Reading a Mixed Surface: Nanobody Replacements Against a Polymerase V Subunit

How does one small protein hold a surface that is oily in one place, positively charged in another and negatively charged in a third? That is the problem posed by the autoproteolytic subunit of the translesion, error-prone DNA polymerase V from Neisseriales. The binder is a nanobody, which reaches its target mainly through three loops. Every structure and outcome here is computed, not measured: models of the interfaces were generated, and binding was predicted by scoring them. Whether any design truly binds is unknown.

Target sequence: MTLSLLPVALAPTAATTALMLARVQAGFPSPAASYAAGALDFNQYLVAHPPATFALYAAGDSMSDAGIDDGDLLVVDRAREAVSGDIVIVQLATEFTVKRLRKTPTGLELHPENARVPYPVLRPGDDEEWRLIGVVTFIVKHACPRSR
Starting binder sequence: QVQLQESGGGLVQPGGSLRLSCAASGLTSRIDIVGWFRQAPGKEREFVAMIDTLLGFTDYADSVKGRFTISRDNGKNTVYLQMDSLKPEDTAVYYCAARVHYSHLTRDEDKYNSWGQGTQVTVSS

Predicted complex (target, then binder):
């Protein structure tokens, strides 16, 4: 069984909005500082390397403790060198998976992050069919249903 | 393992064109990035161009941008370097290289772990 992903390159069209310079407290309210309007271009914010960036939807729950849930949009950067601790997309044979990367003296380990389900740690060898696809730089969630 | 073989080098006059080929064989499904490097006599090897085999993203050294085009044949595990408007300064041995297993769009030759033998390109009148 093969599952094909269709990476979507992000368009370079500007998508700007106002950026408040004051921070919003998540706990107790604080006195608001005066506002100063800036501009935020979402493409520039999300995409460090536009030719090397794509997005894909997460499936399953193997990374739920890392804040990745089924249906979340992952922004993936192929120009960023992956280091230990990064969340990465890896192709194992014909399947894509998202895992936490750990580099060890004996090789790569790909760690799930879900304490409730004992997904295995994967240790692909140099003689196996695999490749690292890129580093996940953003996880985008709907906080509110789109259809209201 | 991955094996790379360059071809298409030769002698050309300034302003002329050549197309280099890099044929990959062996366990080619592991190839993520293919690059071209060149080494002129007495100089260090330098980055020329690279292509991402997943999405087709490309990068070029400033000295060749607009004159050289890297591309690949989807069905044949072959990467091409089309070299137009050639100058005497482009004279060098051209090497094809691949990064296997890892994705990192990079100009750093130390990150490429499979190399061809090289093909000579000579631009002179």
């Amino acid at each position: 069984m093969t599952l094909s992903l269709l990476p979507v390159a992000l368009a370079p069209t500007a998508a700007t909005t106002a950026l408040m310079l004051a921070r919003v407290q998540a706990g107790f309210p604080s006195p608001a500082a005066s506002y100063a309007a800036g501009a935020l271009d979402f493409n520039q914010y999300l995409v460090a390397h536009p030719p090397a960036t794509f997005a894909l939807y997460a499936a399953g729950d193997s990374m739920s403790d890392a804040g990745i849930d089924d249906g979340d949009l992952l922004v993936v950067d192929r120009a960023r060198e992956a280091v230990s601790g990064d969340i990465v997309i890896v192709q194992l044979a014909t399947e894509f998976t998202v895992k936490r990367l750990r580099k060890t003296p004996t090789g790569l380990e790909l760690h799930p992050e879900n304490a409730r389900v004992p997904y295995p740690v994967l240790r692909p060898g140099d003689d196996e069919e695999w490749r690292l696809i890129g580093v996940v730089t953003f996880i985008v969630k709907h906080a509110c249903p789109r259809s209201r | 393992q991955v094996q790379l073989q360059e071809s298409g080098g030769g002698l050309v006059q300034p302003g002329g064109s050549l197309r280099l080929s890099c044929a990959a064989s062996g366990l080619t499904s592991r190839i993520d990035i293919v690059g071209w490097f060149r080494q002129a006599p007495g100089k260090e090897r330098e980055f020329v161009a690279m292509i991402d085999t997943l999405l087709g993203f490309t990068d070029y050294a400033d000295s060749v941008k607009g004159r050289f085009t890297i591309s690949r044949d989807n069905g044949k595990n072959t990467v091409y370097l089309q070299m137009d408007s050639l100058k005497p300064e482009d004279t060098a041995v051209y090497y094809c290289a691949a990064r296997v297993h890892y994705s990192h769009l990079t100009r750093d030759e130390d990150k490429y772990n499979s190399w061809g033998q090289g093909t000579q390109v000579t631009v002179s009148s």

Residues are numbered sequentially along each chain. On the target, R78 and R131 supply positive charge, the stretch D126 to E129 is acidic, and F54, F96, L108, W130 and I133 offer oily surface. The strand around L132 also has backbone open to hydrogen bonding. Each round makes replacements in the working design, which changes only when a round improves on it. Try to answer each question before reading on.

1. Do S103→I + L105→F, both in the third loop, weaken or strengthen the binder's predicted grip on the target? Prediction: they weaken it, so the working design stays as it is. The binder's S103 uses its side chain to hydrogen-bond to the backbone of the target's R78 and I133, while L105 packs against A52, R78 and A79. The new contacts cannot be modelled reliably. One likely factor is that isoleucine has no hydroxyl to replace the serine's hydrogen bonds, though the two replacements are not separated.

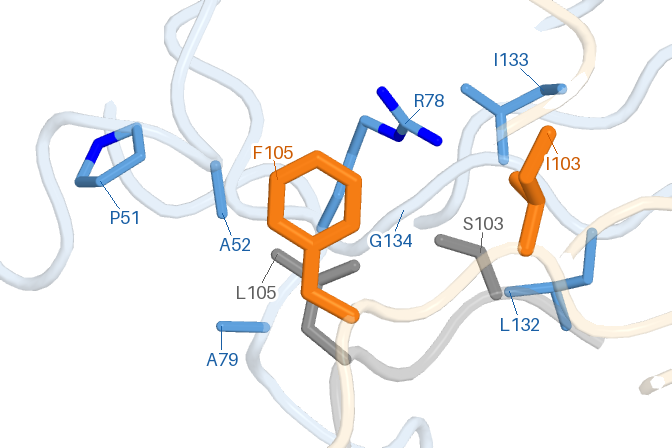
Close-up of S103→I and L105→F near the target's R78, A79, L132 and I133, with the old side chains gray, the new ones orange and the target's residues blue. Throughout, dashed lines are the polar contacts of just the one model drawn; the discussion ignores those that don't recur across predictions.

2. Is the F57→Y + Y102→W variant worse at binding than the working design? Prediction: no, it is better, and both replacements are carried forward. In the third loop, Y102 packs on the target's L108 and W130; W102 keeps those and adds L101, K103 and L132. In the second loop, Y57 still packs on P51 but no longer on A52, and S103 loses a backbone pairing with L132. The larger aromatic surface of tryptophan probably suits this oily patch, but the pair is judged together.

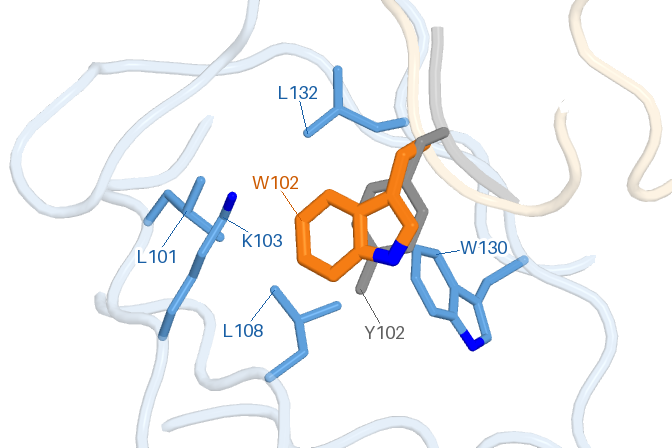
Close-up of Y102→W beside the target's L101, K103, L108, W130 and L132.

3. Does predicted binding survive R30→Y + D52→Y intact? Prediction: no, it weakens greatly, and the working design is kept. The binder's R30, in the first loop, hydrogen-bonds to the backbone of the target's D126, D127 and E128. D52, in the second, forms a salt bridge with R78. No dependable contacts can be given for either tyrosine. Each replacement removes a charge that sits opposite its counterpart on the target, which plausibly explains the loss without showing which matters more.

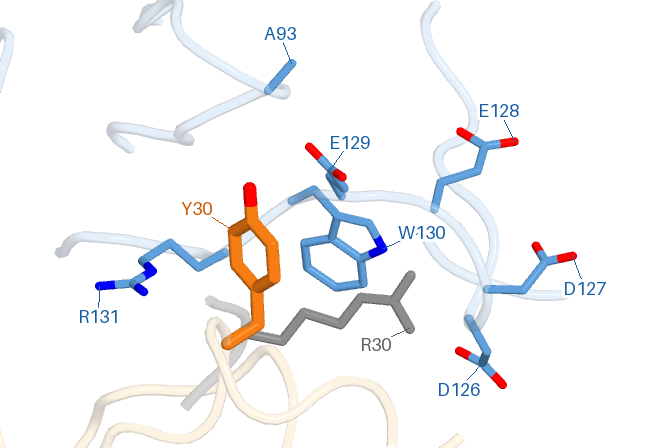
Close-up of R30→Y near the target's D126, D127, E128, E129 and W130.

4. Does the H101→S + S103→F variant bind the target less or more avidly than the working design? Prediction: less avidly, so neither replacement is kept. The binder's H101 hydrogen-bonds to the backbone of the target's D126 and W130; S101 keeps only the W130 bond, along with its packing there and its pairing with L132. F103 adds packing on R78 but gives up the serine's hydrogen bond to I133. Elsewhere, R30 loses D127 and W102 loses W130. The lost polar contacts probably outweigh the added ring, though the pair cannot be untangled.

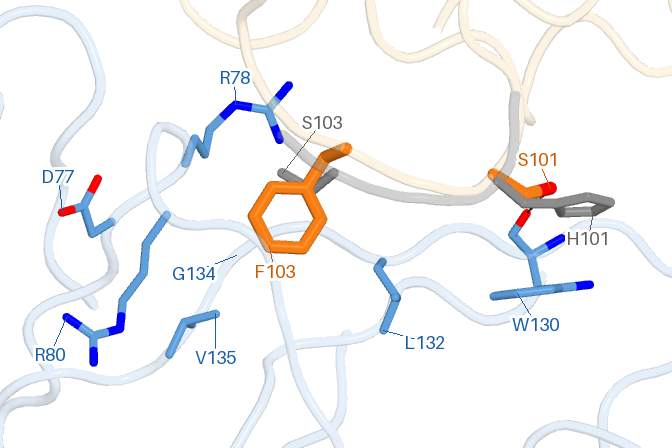
Close-up of H101→S and S103→F near the target's R78, W130, L132 and G134.

5. Does the I31→R + L105→V variant bind the target less well than the working design? Prediction: yes, far less well, and the working design stands. The binder's I31 makes a hydrogen bond from its own backbone to the target's R131, and L105 packs on A52, R78 and A79 while pairing its backbone with R78. The variant's contacts are too uncertain to read. Valine offers less oily surface than leucine, and arginine puts a charge where an oily side chain was; either could contribute, and this round does not say which.

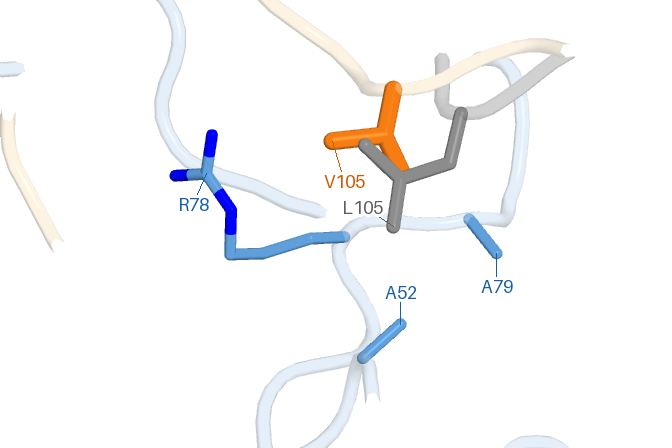
Close-up of L105→V beside the target's A52, R78 and A79.

6. Do H104→Y + L105→V push the binder's predicted affinity up or down? Prediction: neither, it seems; the two designs come out about level, and the working design is retained. The binder's Y104 gives up the histidine's hydrogen bond to the target's E81 but packs on R78, R80, E81 and A82. V105 keeps its backbone pairing with R78 and its packing on A79, but not on A52. Elsewhere D32 gains a salt bridge with R131, while I31 and T53 lose their hydrogen bonds to that residue. Gains and losses appear to offset each other.

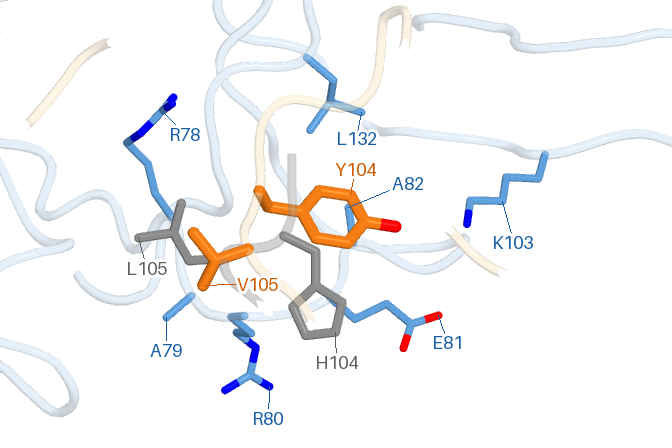
Close-up of H104→Y and L105→V near the target's R78, A79, R80, E81 and A82.

7. Do D32→E + L55→T weaken or strengthen the predicted grip on the target? Prediction: they weaken it severely, and the working design does not change. The binder's D32 forms a salt bridge with the target's R78, and L55 packs on A52, F54 and R78. The new arrangement cannot be modelled with confidence. Glutamate keeps the negative charge but is longer, whereas threonine is more polar than leucine and so seems less suited to F54. Which replacement does the harm is unresolved.

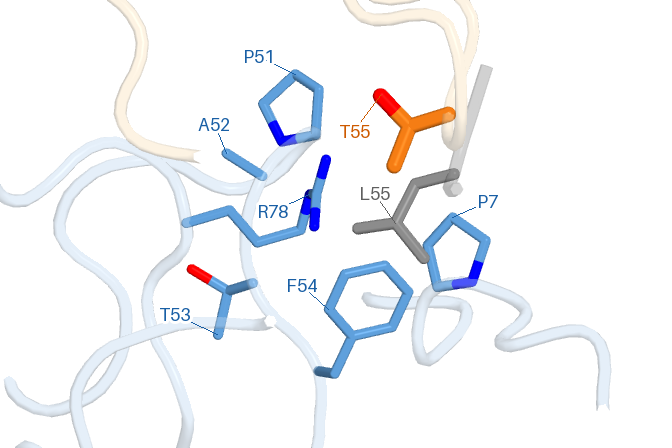
Close-up of L55→T near the target's P7, A52, F54 and R78.

8. Is the Y57→R + S103→P variant worse than the working design at binding? Prediction: yes, much worse, and both replacements are dropped. The binder's Y57 packs on the target's P51. S103 packs on L132 and I133, and its side chain hydrogen-bonds to the backbone of I133. What replaces these contacts is unclear. Proline has no hydroxyl to make that hydrogen bond, a plausible part of the loss, but the arginine arrives in the same round and may share the blame.

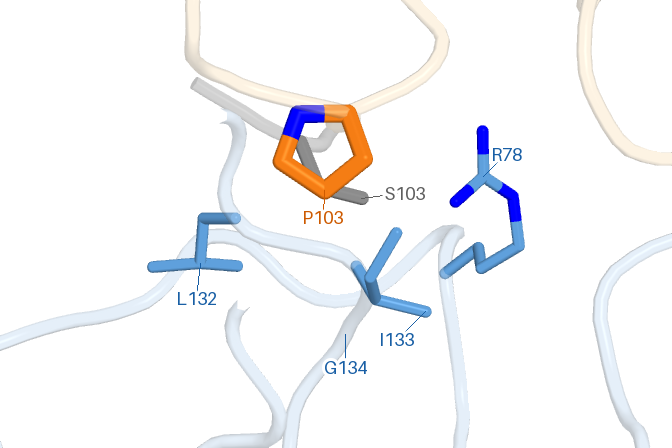
Close-up of S103→P near the target's R78, L132, I133 and G134.

9. Does predicted binding come through I31→Q + H101→L intact? Prediction: no, it falls sharply, so the working design is unchanged. The binder's H101 hydrogen-bonds through its side chain to the backbone of the target's D126 and W130, and I31 reaches R131 through its own backbone. The variant yields no trustworthy contacts. Leucine cannot make the histidine's side-chain hydrogen bonds, which may explain some of the drop. The recorded contacts do not reveal what glutamine costs, because none involves the isoleucine side chain.

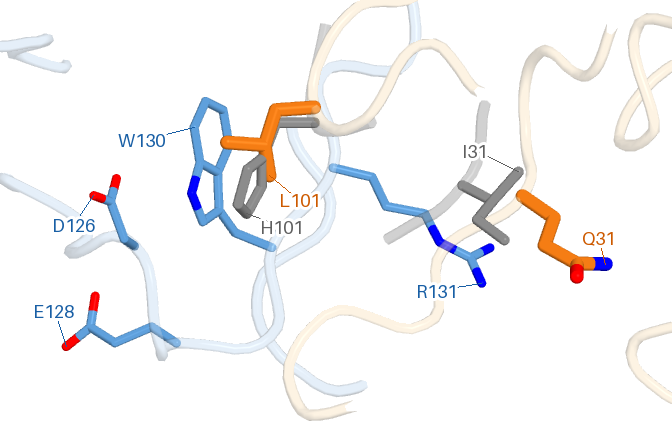
Close-up of I31→Q and H101→L near the target's D126, E128, W130 and R131.

10. Does the D52→V + K111→R variant bind less or more avidly than the working design? Prediction: far less avidly, and the working design remains. The binder's D52 forms a salt bridge with the target's R78, and K111 forms another with E81. The modelling does not settle what the new side chains touch. Arginine keeps the positive charge of lysine, while valine abolishes the negative charge of aspartate, so the change at 52 looks the more damaging. That is an inference, since the two are never tested apart.

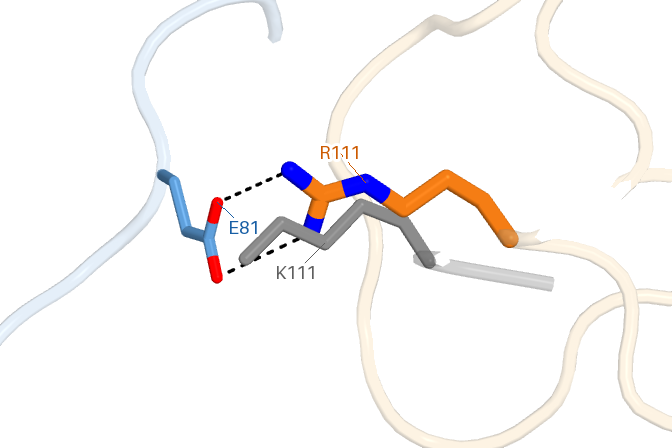
Close-up of K111→R beside the target's E81.

11. Does the L55→M + H101→F variant bind the target less well than the working design? Prediction: yes, less well, and neither replacement goes forward. The binder's L55 packs on the target's A52, F54 and R78, and H101 combines packing on W130 with hydrogen bonds to the backbone of D126 and W130. The replacements have no clearly modelled contacts. Phenylalanine may still suit W130 but cannot supply the histidine's side-chain hydrogen bonds. Methionine is also oily, so its share of the loss is hard to judge.

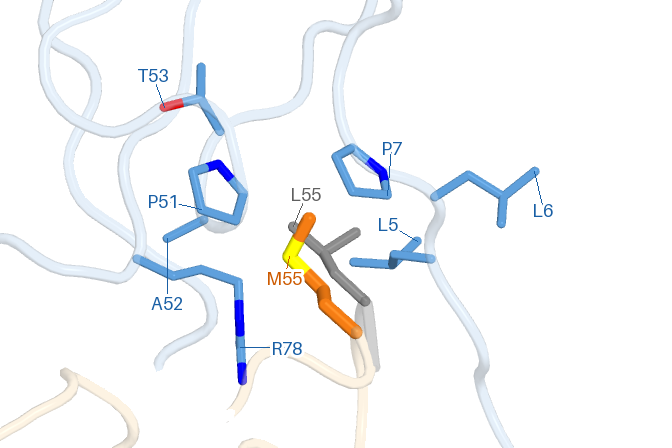
Close-up of L55→M near the target's L5, P7, A52, T53 and R78.

12. Do I31→Q + D52→Y push the predicted affinity up or down? Prediction: down, and by a wide margin; the working design holds. The binder's I31 has its backbone hydrogen bond to the target's R131, and D52 its salt bridge with R78. Contacts for the pair remain unresolved. Tyrosine again removes the negative charge facing R78, a likely contributor. Both replacements have appeared in other failing pairs, but never alone, so the blame stays shared.

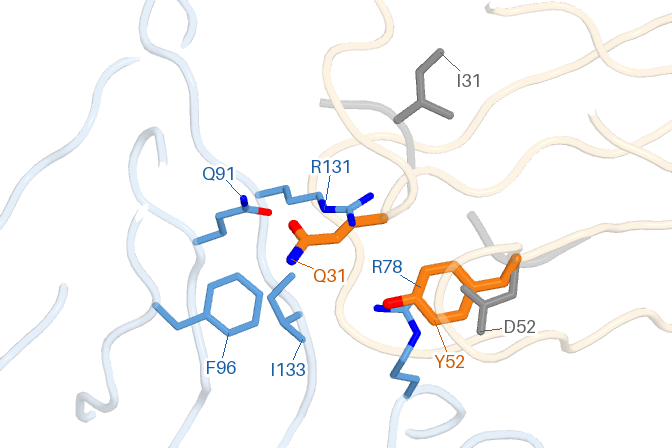
Close-up of I31→Q and D52→Y laid onto the earlier design's pose, near the target's R78, F96, R131 and I133.

13. Do H101→R + H104→Y weaken or strengthen the binder's predicted grip? Prediction: they strengthen it, and both enter the working design. The binder's R101 keeps the histidine's contacts with the target's D126, W130 and L132 and adds a hydrogen bond to the backbone of E128. Y104 trades its hydrogen bond with E81 for packing on A79, R80 and E81. S103 regains its backbone pairing with L132, while R30 loses D127. A positive side chain probably suits this acidic stretch, although the tyrosine may also help.

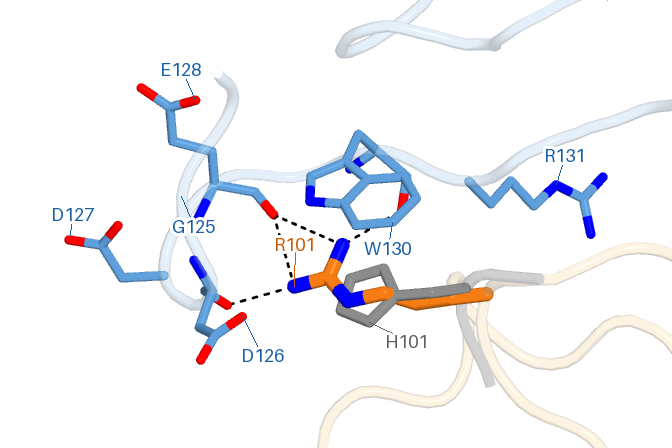
Close-up of H101→R near the target's D126, D127, E128 and W130.

14. Is the L54→F + L55→I variant worse at binding than the working design? Prediction: no, it is better, and both replacements are adopted. The binder's L54 packs on the target's L5 and R78; the new F54 packs on the target's own F54, R78, F96 and I133. I55 keeps the target's F54 and R78 and adds P7 and A52. S103 also gains a hydrogen bond to the backbone of G134. An aromatic ring plausibly suits this oily pocket, but the two replacements share the credit.

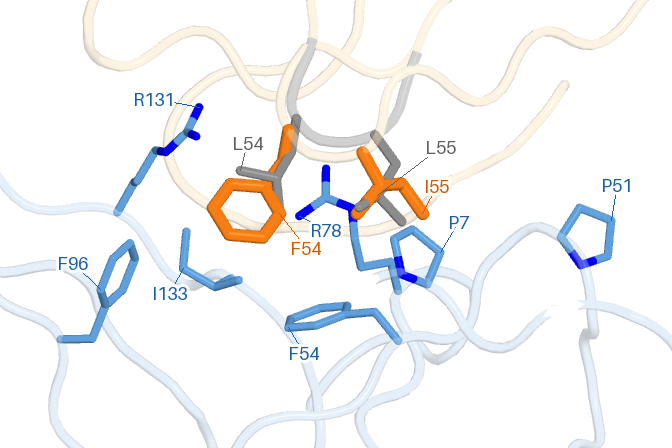
Close-up of L54→F and L55→I near the target's P7, F54, R78, F96 and I133.

15. Does predicted binding survive Y57→L + S103→L intact? Prediction: no, it weakens greatly, and the working design is kept. The binder's Y57 packs on the target's P51. S103 now hydrogen-bonds through its side chain to the backbone of I133 and G134, pairs its backbone with L132, and packs on L132 and I133. The variant's own contacts are not reliably modelled. Leucine is oily but cannot replace the serine's side-chain hydrogen bonds, which may matter here; the change at 57 could matter too.

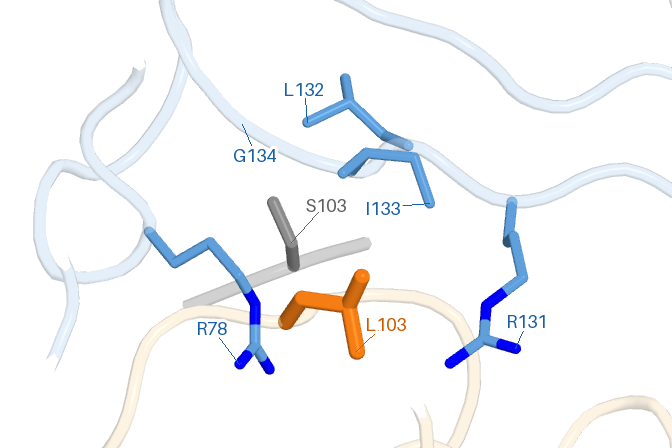
Close-up of S103→L near the target's R78, L132, I133 and G134.

16. Does the S103→T + L105→M variant bind less or more avidly than the working design? Prediction: far less avidly, so both are set aside. The binder's T103 still packs on the target's L132 and I133 and hydrogen-bonds to R78, but loses the bonds to the backbone of I133 and G134 and the pairing with L132. M105 keeps all of the leucine's listed contacts. Elsewhere I55 loses P7, and D32 gains a salt bridge with R131. The lost hydrogen bonds at 103 are the likelier cause, though the size of the drop is not fully explained.

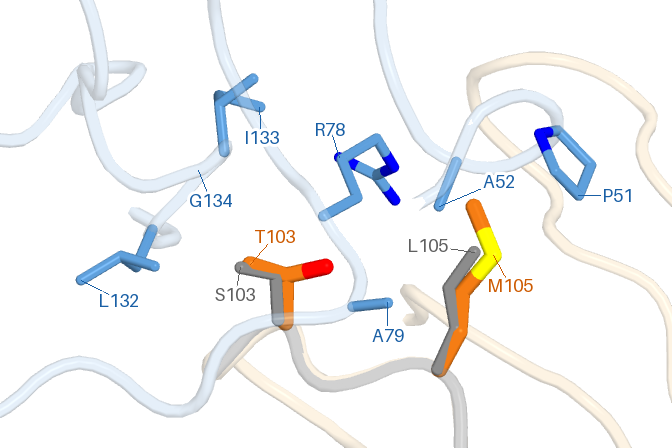
Close-up of S103→T and L105→M near the target's A52, R78, A79, L132 and I133.

The best design overall is therefore the one formed in round 14, predicted to bind far better than the start. It carries L54→F, L55→I, F57→Y, H101→R, Y102→W and H104→Y.

Final binder sequence: QVQLQESGGGLVQPGGSLRLSCAASGLTSRIDIVGWFRQAPGKEREFVAMIDTFIGYTDYADSVKGRFTISRDNGKNTVYLQMDSLKPEDTAVYYCAARVRWSYLTRDEDKYNSWGQGTQVTVSS

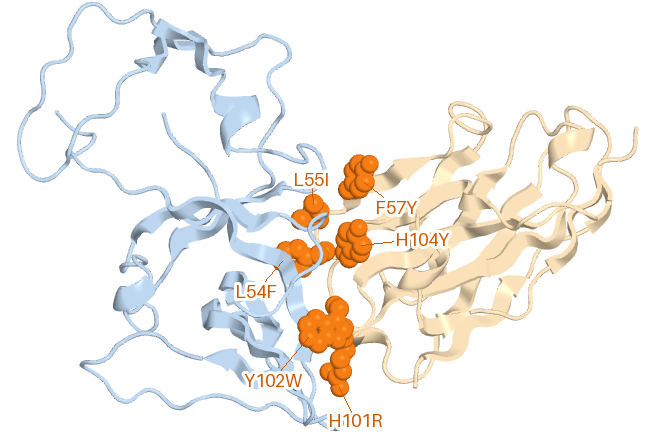
The whole final complex, with the target pale blue, the binder pale orange and the side chains that differ from the start shown as orange spheres.

What does this target want from a binder? The predictions favor matching each region's chemistry. Facing the target's R78, they favor a negative charge at binder position 52: tyrosine and valine both fare far worse there, always alongside another change. D32 also meets R78, and its one replacement, glutamate, comes in a failing pair. Facing the acidic stretch, they favor R30 and R101, whose side chains hydrogen-bond to its backbone; serine, leucine and phenylalanine at 101 all belong to weaker variants.

For oily surface, the favored choices are W102 against L101, L108 and W130, F54 against the target's F54, F96 and I133, and I55 beside them. Threonine and methionine at 55 appear only in losing pairs. Y57 against P51 looks preferable to arginine or leucine, with the same caution.

Position 103 gives the most repeated warning. Isoleucine, phenylalanine, proline, leucine and threonine all accompany losses, so a small serine that hydrogen-bonds to the strand's backbone is best left alone. I31 also seems best kept, since arginine and glutamine both come with large drops that the contacts do not explain. L105 is less clear: valine is tolerated beside Y104 but not beside R31, while phenylalanine and methionine sit in weaker pairs. K111, which meets E81, has only one test, and that is shared with a change at 52. Because every round pairs two replacements, these are leanings to test one at a time, not settled rules.